Biochemist: Our target is a bacterial HPt domain-containing protein, possibly just one domain of it, and the binder is a nanobody. Both are numbered sequentially along the chain.

Target: MNLEELSSNLGLEKEDYLELLELLVGTGTQDINTLKEAVAANDADRAAKAAHSLKGATANLGLMDLSELARQAEMQAKQGTLQGIEEKIEALQAKLNEVATLAS

Starting nanobody: EVQLVESGGGLVEAGGSLRLSCVASGLTSSIFMMAWFRQVPGQEREFVSHIRTLSGKTYYADSVKGRFTISRDNAKNAMYLQMNELKPDDTAVYYCAAVTLWSNFNSGEDRYAFWGQGTQVTVSS

Predicted complex (target, then binder):
Amino acid sequence: MNLEELSSNLGLEKEDYLELLELLVGTGTQDINTLKEAVAANDADRAAKAAHSLKGATANLGLMDLSELARQAEMQAKQGTLQGIEEKIEALQAKLNEVATLAS
Amino acid sequence: EVQLVESGGGLVEAGGSLRLSCVASGLTSSIFMMAWFRQVPGQEREFVSHIRTLSGKTYYADSVKGRFTISRDNAKNAMYLQMNELKPDDTAVYYCAAVTLWSNFNSGEDRYAFWGQGTQVTVSS
């Protein structure tokens, strides 16, 4: 991850981009928790909405690997197929933890 | 999805003070920054001040620096603008605006995705 390139692409100072990442970690953690709860309740619509929120925020901040994984989870949930989605959720959590380390 | 509602505008004599409020609702945890803008009919909207939600960093337009103070109450999801030493040139409709995780950061004023309806401030000489 190149913080100088990411912040420059958004027209932001590095310090401001880091503050945005801190905000993303908070909202992203909420989205992942919602996604876990929705999967446990077999609620595909709620799972899709949580994944959609994470996809949009991560893409907007240029975190394209994380956004692509969220997109895959969203598409799977939209098709009503929650089987196996737990592995995608674990990968989402792992990538968000990496972002949290950088933002700290 | 953020909704913003301004209040506190009114008529005041030059040299007086007013305090504007903006209350946010909806997905308020996504708000990165809140700002005040103002507009006189027939003119372009003018930036007044902004405040960051996490760091509390503030910035002021030169025309209001030293007279206006922006602040935020995170528990109430509210932003305030304390306006002191008001001048007739401060007469305008004041708008609350927000930048979120979904804003277009490369777009200047277009980064403010959510706007309130405005509150009128009139400063008589």

Where is the site?

Structural biologist: On a mostly helical surface, where the target's Leu20, Leu23, Leu24, Ala57 and Leu61 form a hydrophobic patch near acidic Asp16, Glu19 and Glu22. Every structure and change in binding here is computed, with nothing measured. Each variant is compared with the reference, the best design so far.

Biochemist: We begin with aspartate in place of the nanobody's Ser55, threonine in place of Leu101 and valine in place of Ser103.

Structural biologist: Predicted binding is greatly reduced, and no reliable pose emerges. In the reference, Ser55 hydrogen-bonds to the target's Glu19, Leu101 lies against the hydrophobic patch, and Ser103 makes a backbone hydrogen bond to the target's Asn60. Aspartate may repel Glu19 and threonine may cover the patch poorly, but their effects can't be separated.

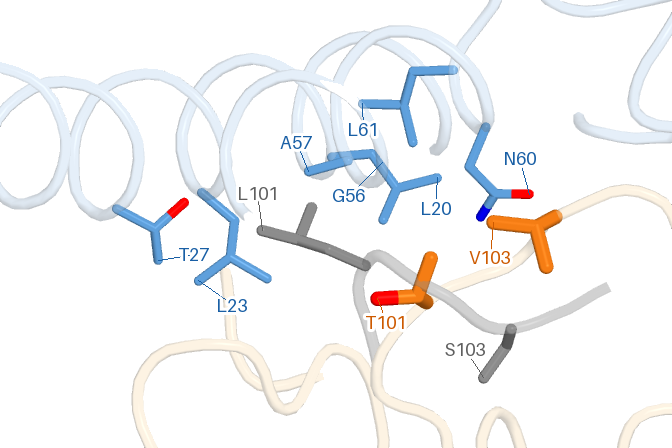
Threonine 101 and valine 103 overlaid on the reference pose near the target's Leu23 and Asn60, with old side chains gray, new ones orange and target residues blue. Throughout, dashed lines are the polar contacts of just the one model drawn; the discussion ignores those that don't recur across predictions.

Biochemist: What about threonine in place of Ile31, leucine in place of Phe32 and tyrosine in place of Leu54?

Structural biologist: Predicted binding is sharply reduced, leaving the pose uncertain. Ile31 only grazes the target, whereas Phe32 rests on its Glu19 and Leu20, and Leu54 on its Glu19, Glu22 and Leu23. Reshaping those two closer contacts may spoil the fit.

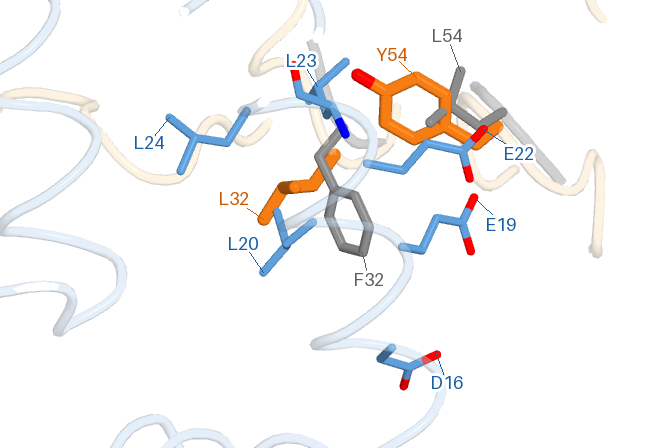
Leucine 32 and tyrosine 54 overlaid on the reference pose beside the target's Glu19, Leu20 and Leu23.

Biochemist: And tryptophan in place of Phe32, with histidine in place of Trp102?

Structural biologist: Predicted binding is improved, making this the reference. Trp32 keeps phenylalanine's contacts, reaches the target's Leu12 and Asp16, and hydrogen-bonds to Glu19. Its larger ring carries an NH donor, which plausibly suits this partly oily, partly acidic spot. His102 retains the target's Ala57 but loses Gly56, and either change could contribute.

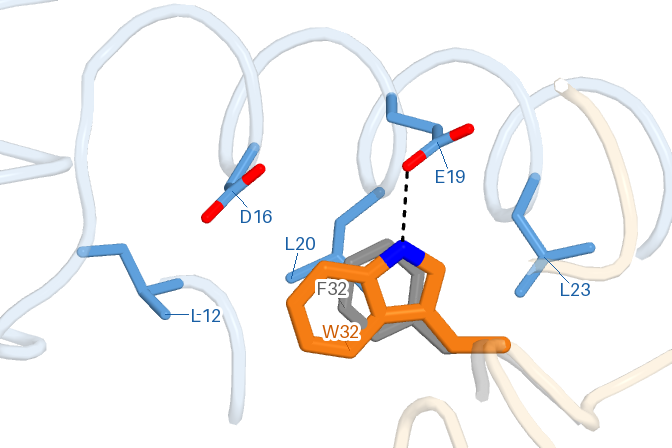
Tryptophan in place of Phe32, among the target's Leu12, Asp16, Glu19 and Leu20.

Biochemist: Suppose we put tyrosine in place of Leu101 and alanine in place of Ser103.

Structural biologist: That gives greatly reduced predicted binding and no trustworthy pose. Leu101 sits against the target's Leu23, Leu24 and Thr27, where a rigid ring with a hydroxyl may fit badly. Ser103 bonds to Asn60 through backbone, which alanine could also do, so I suspect the tyrosine.

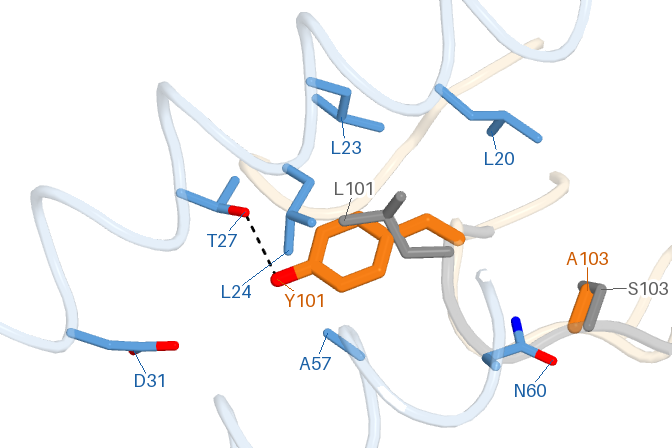
Tyrosine 101 and alanine 103 with the target's Leu23, Leu24, Thr27 and Asn60.

Biochemist: How about alanine in place of Ser30, phenylalanine in place of Leu101 and methionine in place of Phe105?

Structural biologist: Predicted binding is much reduced, and the nanobody can't be placed with confidence. Ser30 is peripheral, but Leu101 and Phe105 both cover target leucines, the latter Leu12, Leu20 and Leu61. A ring at 101 may again be awkward, though methionine could share responsibility.

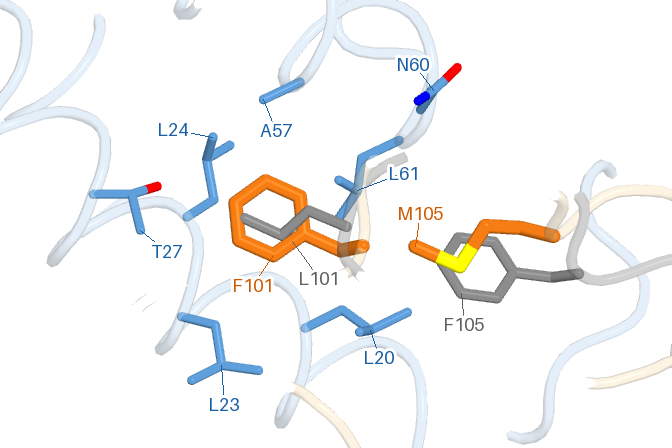
Phenylalanine 101 and methionine 105 near the target's Leu20, Leu23 and Leu61.

Biochemist: What happens with asparagine in place of Trp32 and valine in place of Phe105?

Structural biologist: Predicted binding is steeply reduced, with no dependable pose. Both original rings touch the target's Leu12 and Leu20, and Trp32 also bonds to Glu19. The smaller replacements probably leave much of that surface uncovered.

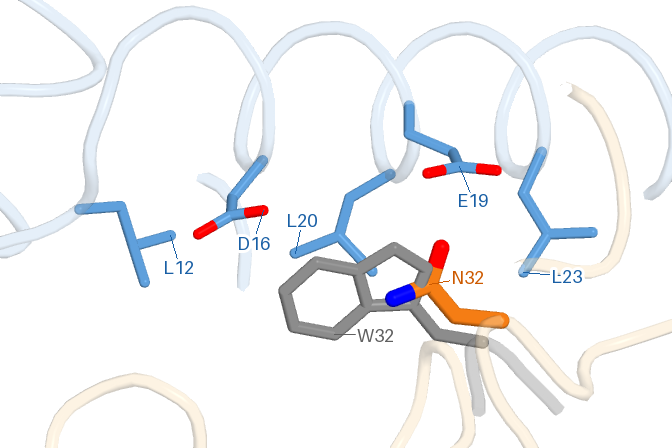
Asparagine in place of Trp32, near the target's Leu12, Glu19 and Leu20.

Biochemist: Take asparagine in place of Ser29, threonine in place of Ser30 and isoleucine in place of Leu101.

Structural biologist: Predicted binding is improved, and all three carry into the new reference. Ile101 keeps the target's Leu23, Leu24 and the backbone bond to Asn60, while trading Thr27 for Ala57 and Leu61. Asn29 preserves serine's hydrogen bond to the target's Gln30 and adds packing there and on Thr27. The nanobody's Thr30 remains marginal. Better coverage of the patch may help, but no change is isolated.

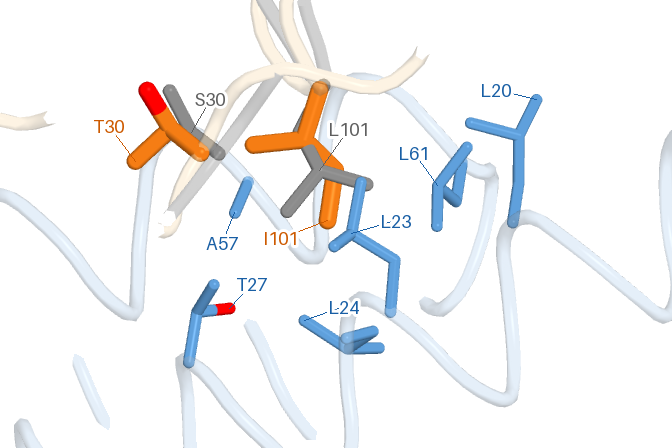
Isoleucine 101 and threonine 30 with the target's Leu23, Leu24, Ala57 and Leu61.

Biochemist: And histidine in place of Ser55, with leucine in place of Phe105?

Structural biologist: The pair brings improved predicted binding and becomes the reference. Serine's hydrogen bonding to the target's Glu19 gives way to His55 bonding with and lying against Glu22, perhaps thanks to histidine's longer reach. Leu105 keeps the target's Leu20 but gives up Leu12 and Leu61. Elsewhere, the nanobody's Arg52 gains packing on Glu19, and His102 on the target's Ser53, while Asn29 loosens from Thr27.

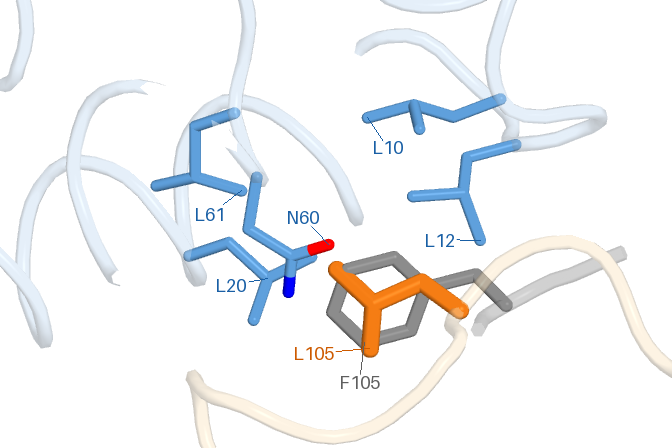
Leucine in place of Phe105, near the target's Leu12, Leu20 and Leu61.

Biochemist: What of valine in place of both Ile31 and Ile101, and aspartate in place of Asn106?

Structural biologist: Predicted binding is reduced. Val101, a carbon shorter, still meets the target's Leu23 and Ala57 but misses Leu24 and Leu61, a plausible cause. Position 31 still just brushes Leu23, and Asp106 keeps asparagine's contact with the target's Leu10, though its charge could matter.

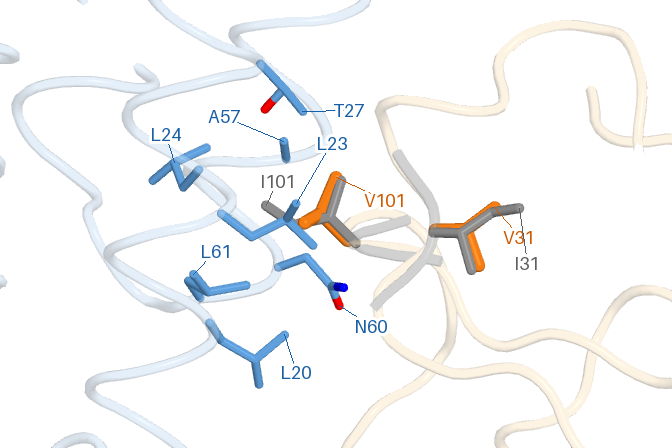
Valines at 101 and 31 with the target's Leu23, Leu24, Ala57 and Leu61.

Biochemist: Say we restore serine in place of Asn29 and phenylalanine in place of Trp32.

Structural biologist: Predicted binding is greatly reduced. Phe32 loses the target's Asp16 and the hydrogen bond to Glu19, while Ser29 lacks even asparagine's light contact. The nanobody's Ile101 also slips off Leu61, and Asn106 off Leu10. Despite new contacts from His55 and His102, the result points to tryptophan's value, without isolating it.

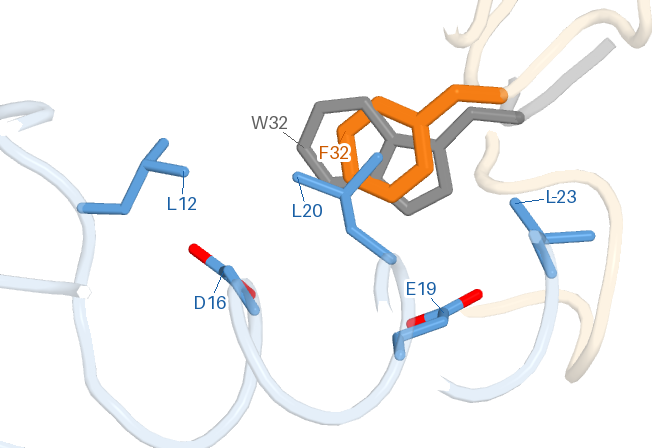
Phenylalanine in place of Trp32, beside the target's Asp16, Glu19 and Leu20.

Biochemist: Consider aspartate in place of Asn29, asparagine in place of Thr30 and arginine in place of Leu54.

Structural biologist: Here predicted binding is reduced. Arg54 keeps leucine's contacts with the target's Glu19, Glu22 and Leu23 and adds a salt bridge to Glu22, while positions 29 and 30 stay on the fringe. The contacts don't explain the loss.

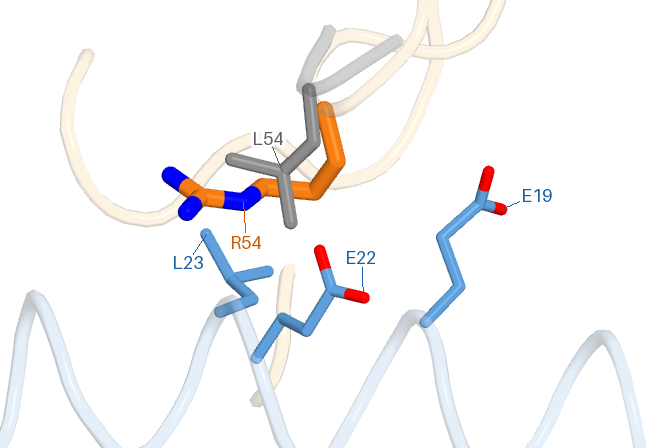
Arginine in place of Leu54, with the target's Glu19, Glu22 and Leu23.

Biochemist: How does glutamate in place of Ile101 fare, with lysine in place of Arg111?

Structural biologist: Predicted binding is heavily reduced. Glu101 hydrogen-bonds to the target's Thr27 but abandons Leu23, Leu24 and Leu61, and the nanobody's Leu105 leaves Leu20. A carboxylate probably pays dearly for shedding water on such an oily surface. Lys111 loses only arginine's faint touch on the target's Leu12.

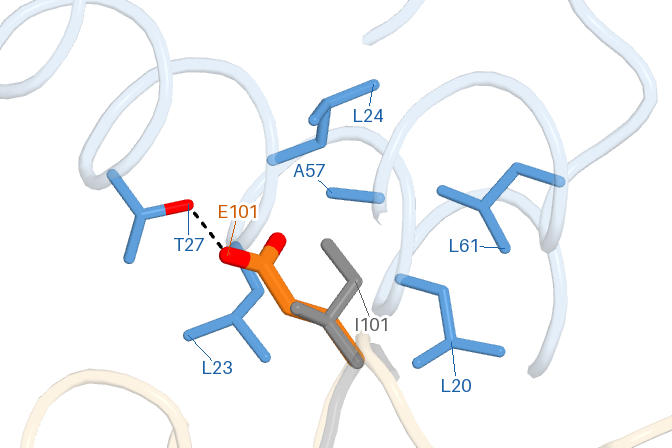
Glutamate in place of Ile101, near the target's Leu23, Thr27 and Ala57.

Biochemist: And leucine in place of Ile31, with phenylalanine in place of Ile101?

Structural biologist: The outcome is greatly reduced predicted binding. Leu31 is as peripheral as isoleucine was. Phe101 touches the target's Leu23, Thr27 and Ala57 but loses Leu24 and Leu61. Together with the earlier aromatic variants, that suggests shape matters here as well as hydrophobicity.

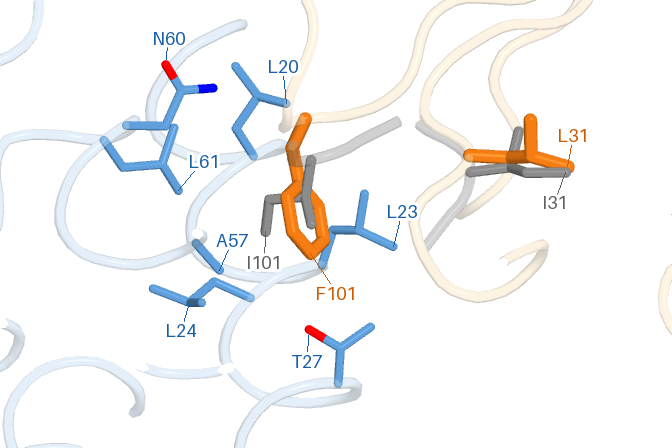
Phenylalanine 101 and leucine 31 with the target's Leu23, Leu24, Thr27 and Leu61.

Biochemist: What about alanine in place of Ser103 and phenylalanine in place of Leu105?

Structural biologist: Predicted binding is essentially unchanged, so the reference stays. Ala103 keeps the backbone bond to the target's Asn60, suggesting the hydroxyl is dispensable and strengthening the earlier suspicion of Tyr101. Phe105 regains the target's Leu12, and the nanobody's His102 and Asn106 add hydrogen bonds, but His102 loses Ser53.

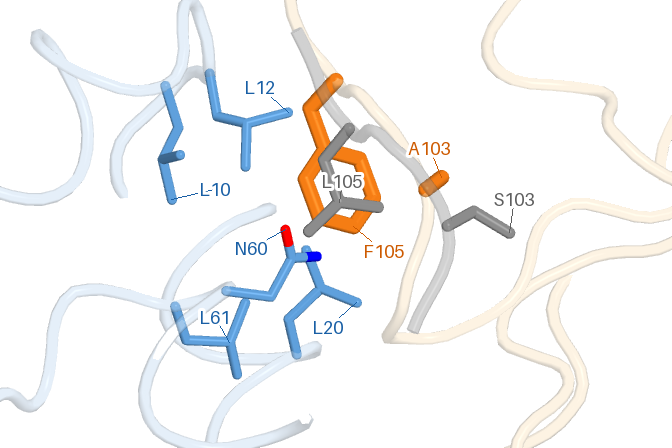
Phenylalanine 105 and alanine 103 near the target's Leu12, Leu20 and Asn60.

Biochemist: Suppose we have valine in place of Arg52 and leucine in place of Ile101.

Structural biologist: Predicted binding is sharply reduced. Arg52 forms salt bridges with the target's Asp16 and Glu19, whereas short, neutral valine scarcely reaches Glu19. The nanobody's Trp32 also loses its bond to Glu19. Leu101 keeps all of isoleucine's contacts and served in earlier references, so losing arginine is the likelier cause.

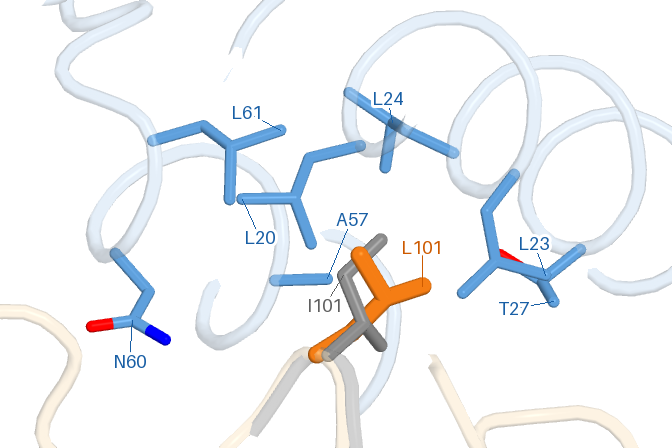
Leucine in place of Ile101, among the target's Leu23, Leu24, Ala57 and Leu61.

Biochemist: And isoleucine in place of Thr30, with phenylalanine in place of Leu105?

Structural biologist: Predicted binding is about the same, and neither change is kept. Ile30, like threonine, merely skims the target's Leu23 and Thr27. Phe105 adds Leu12 and Leu61 to its Leu20 contact, while His102 again loses Ser53. Leucine and phenylalanine seem interchangeable at 105, hinting that His55 drove their earlier joint improvement with Leu105.

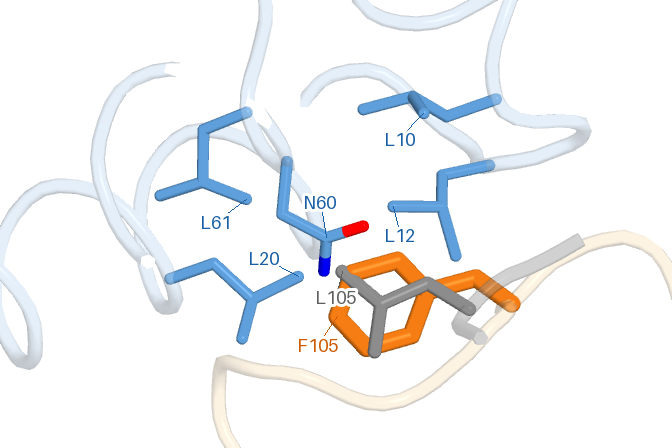
Phenylalanine in place of Leu105, near the target's Leu12, Leu20 and Leu61.

Biochemist: Which design is best overall?

Structural biologist: The reference carrying Asn29, Thr30, Trp32, His55, Ile101, His102 and Leu105. Its predicted binding is greatly improved over the start, with a confidently modelled interface.

Its sequence: EVQLVESGGGLVEAGGSLRLSCVASGLTNTIWMMAWFRQVPGQEREFVSHIRTLHGKTYYADSVKGRFTISRDNAKNAMYLQMNELKPDDTAVYYCAAVTIHSNLNSGEDRYAFWGQGTQVTVSS

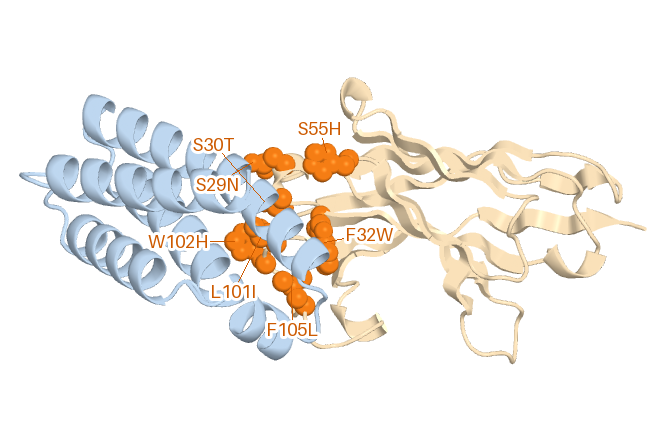
The whole final complex, with the target pale blue, the nanobody pale orange and side chains that differ from the start as orange spheres.

Biochemist: So what does this target want from a binder?

Structural biologist: The predictions favor hydrogen-bond donors and a well-placed positive charge at the target's acidic residues: the nanobody's Arg52 and Trp32 at Asp16 and Glu19, and His55 at Glu22, with Leu54 packed alongside.

On the hydrophobic patch, they favor a medium aliphatic side chain at 101, isoleucine in the best design, and leucine or phenylalanine at 105 over the target's Leu20. His102 rests on the target's Ser53 and Ala57, while backbone bonds from 101 and 103 hold Asn60, with serine or alanine acceptable at 103.

Since changes came in groups, individual assignments are inferences. Still, the predictions argue against aromatic, polar or shorter side chains at 101, shrinking Trp32 and removing Arg52. An extra salt bridge or hydrogen bond alone does not ensure improved predicted binding.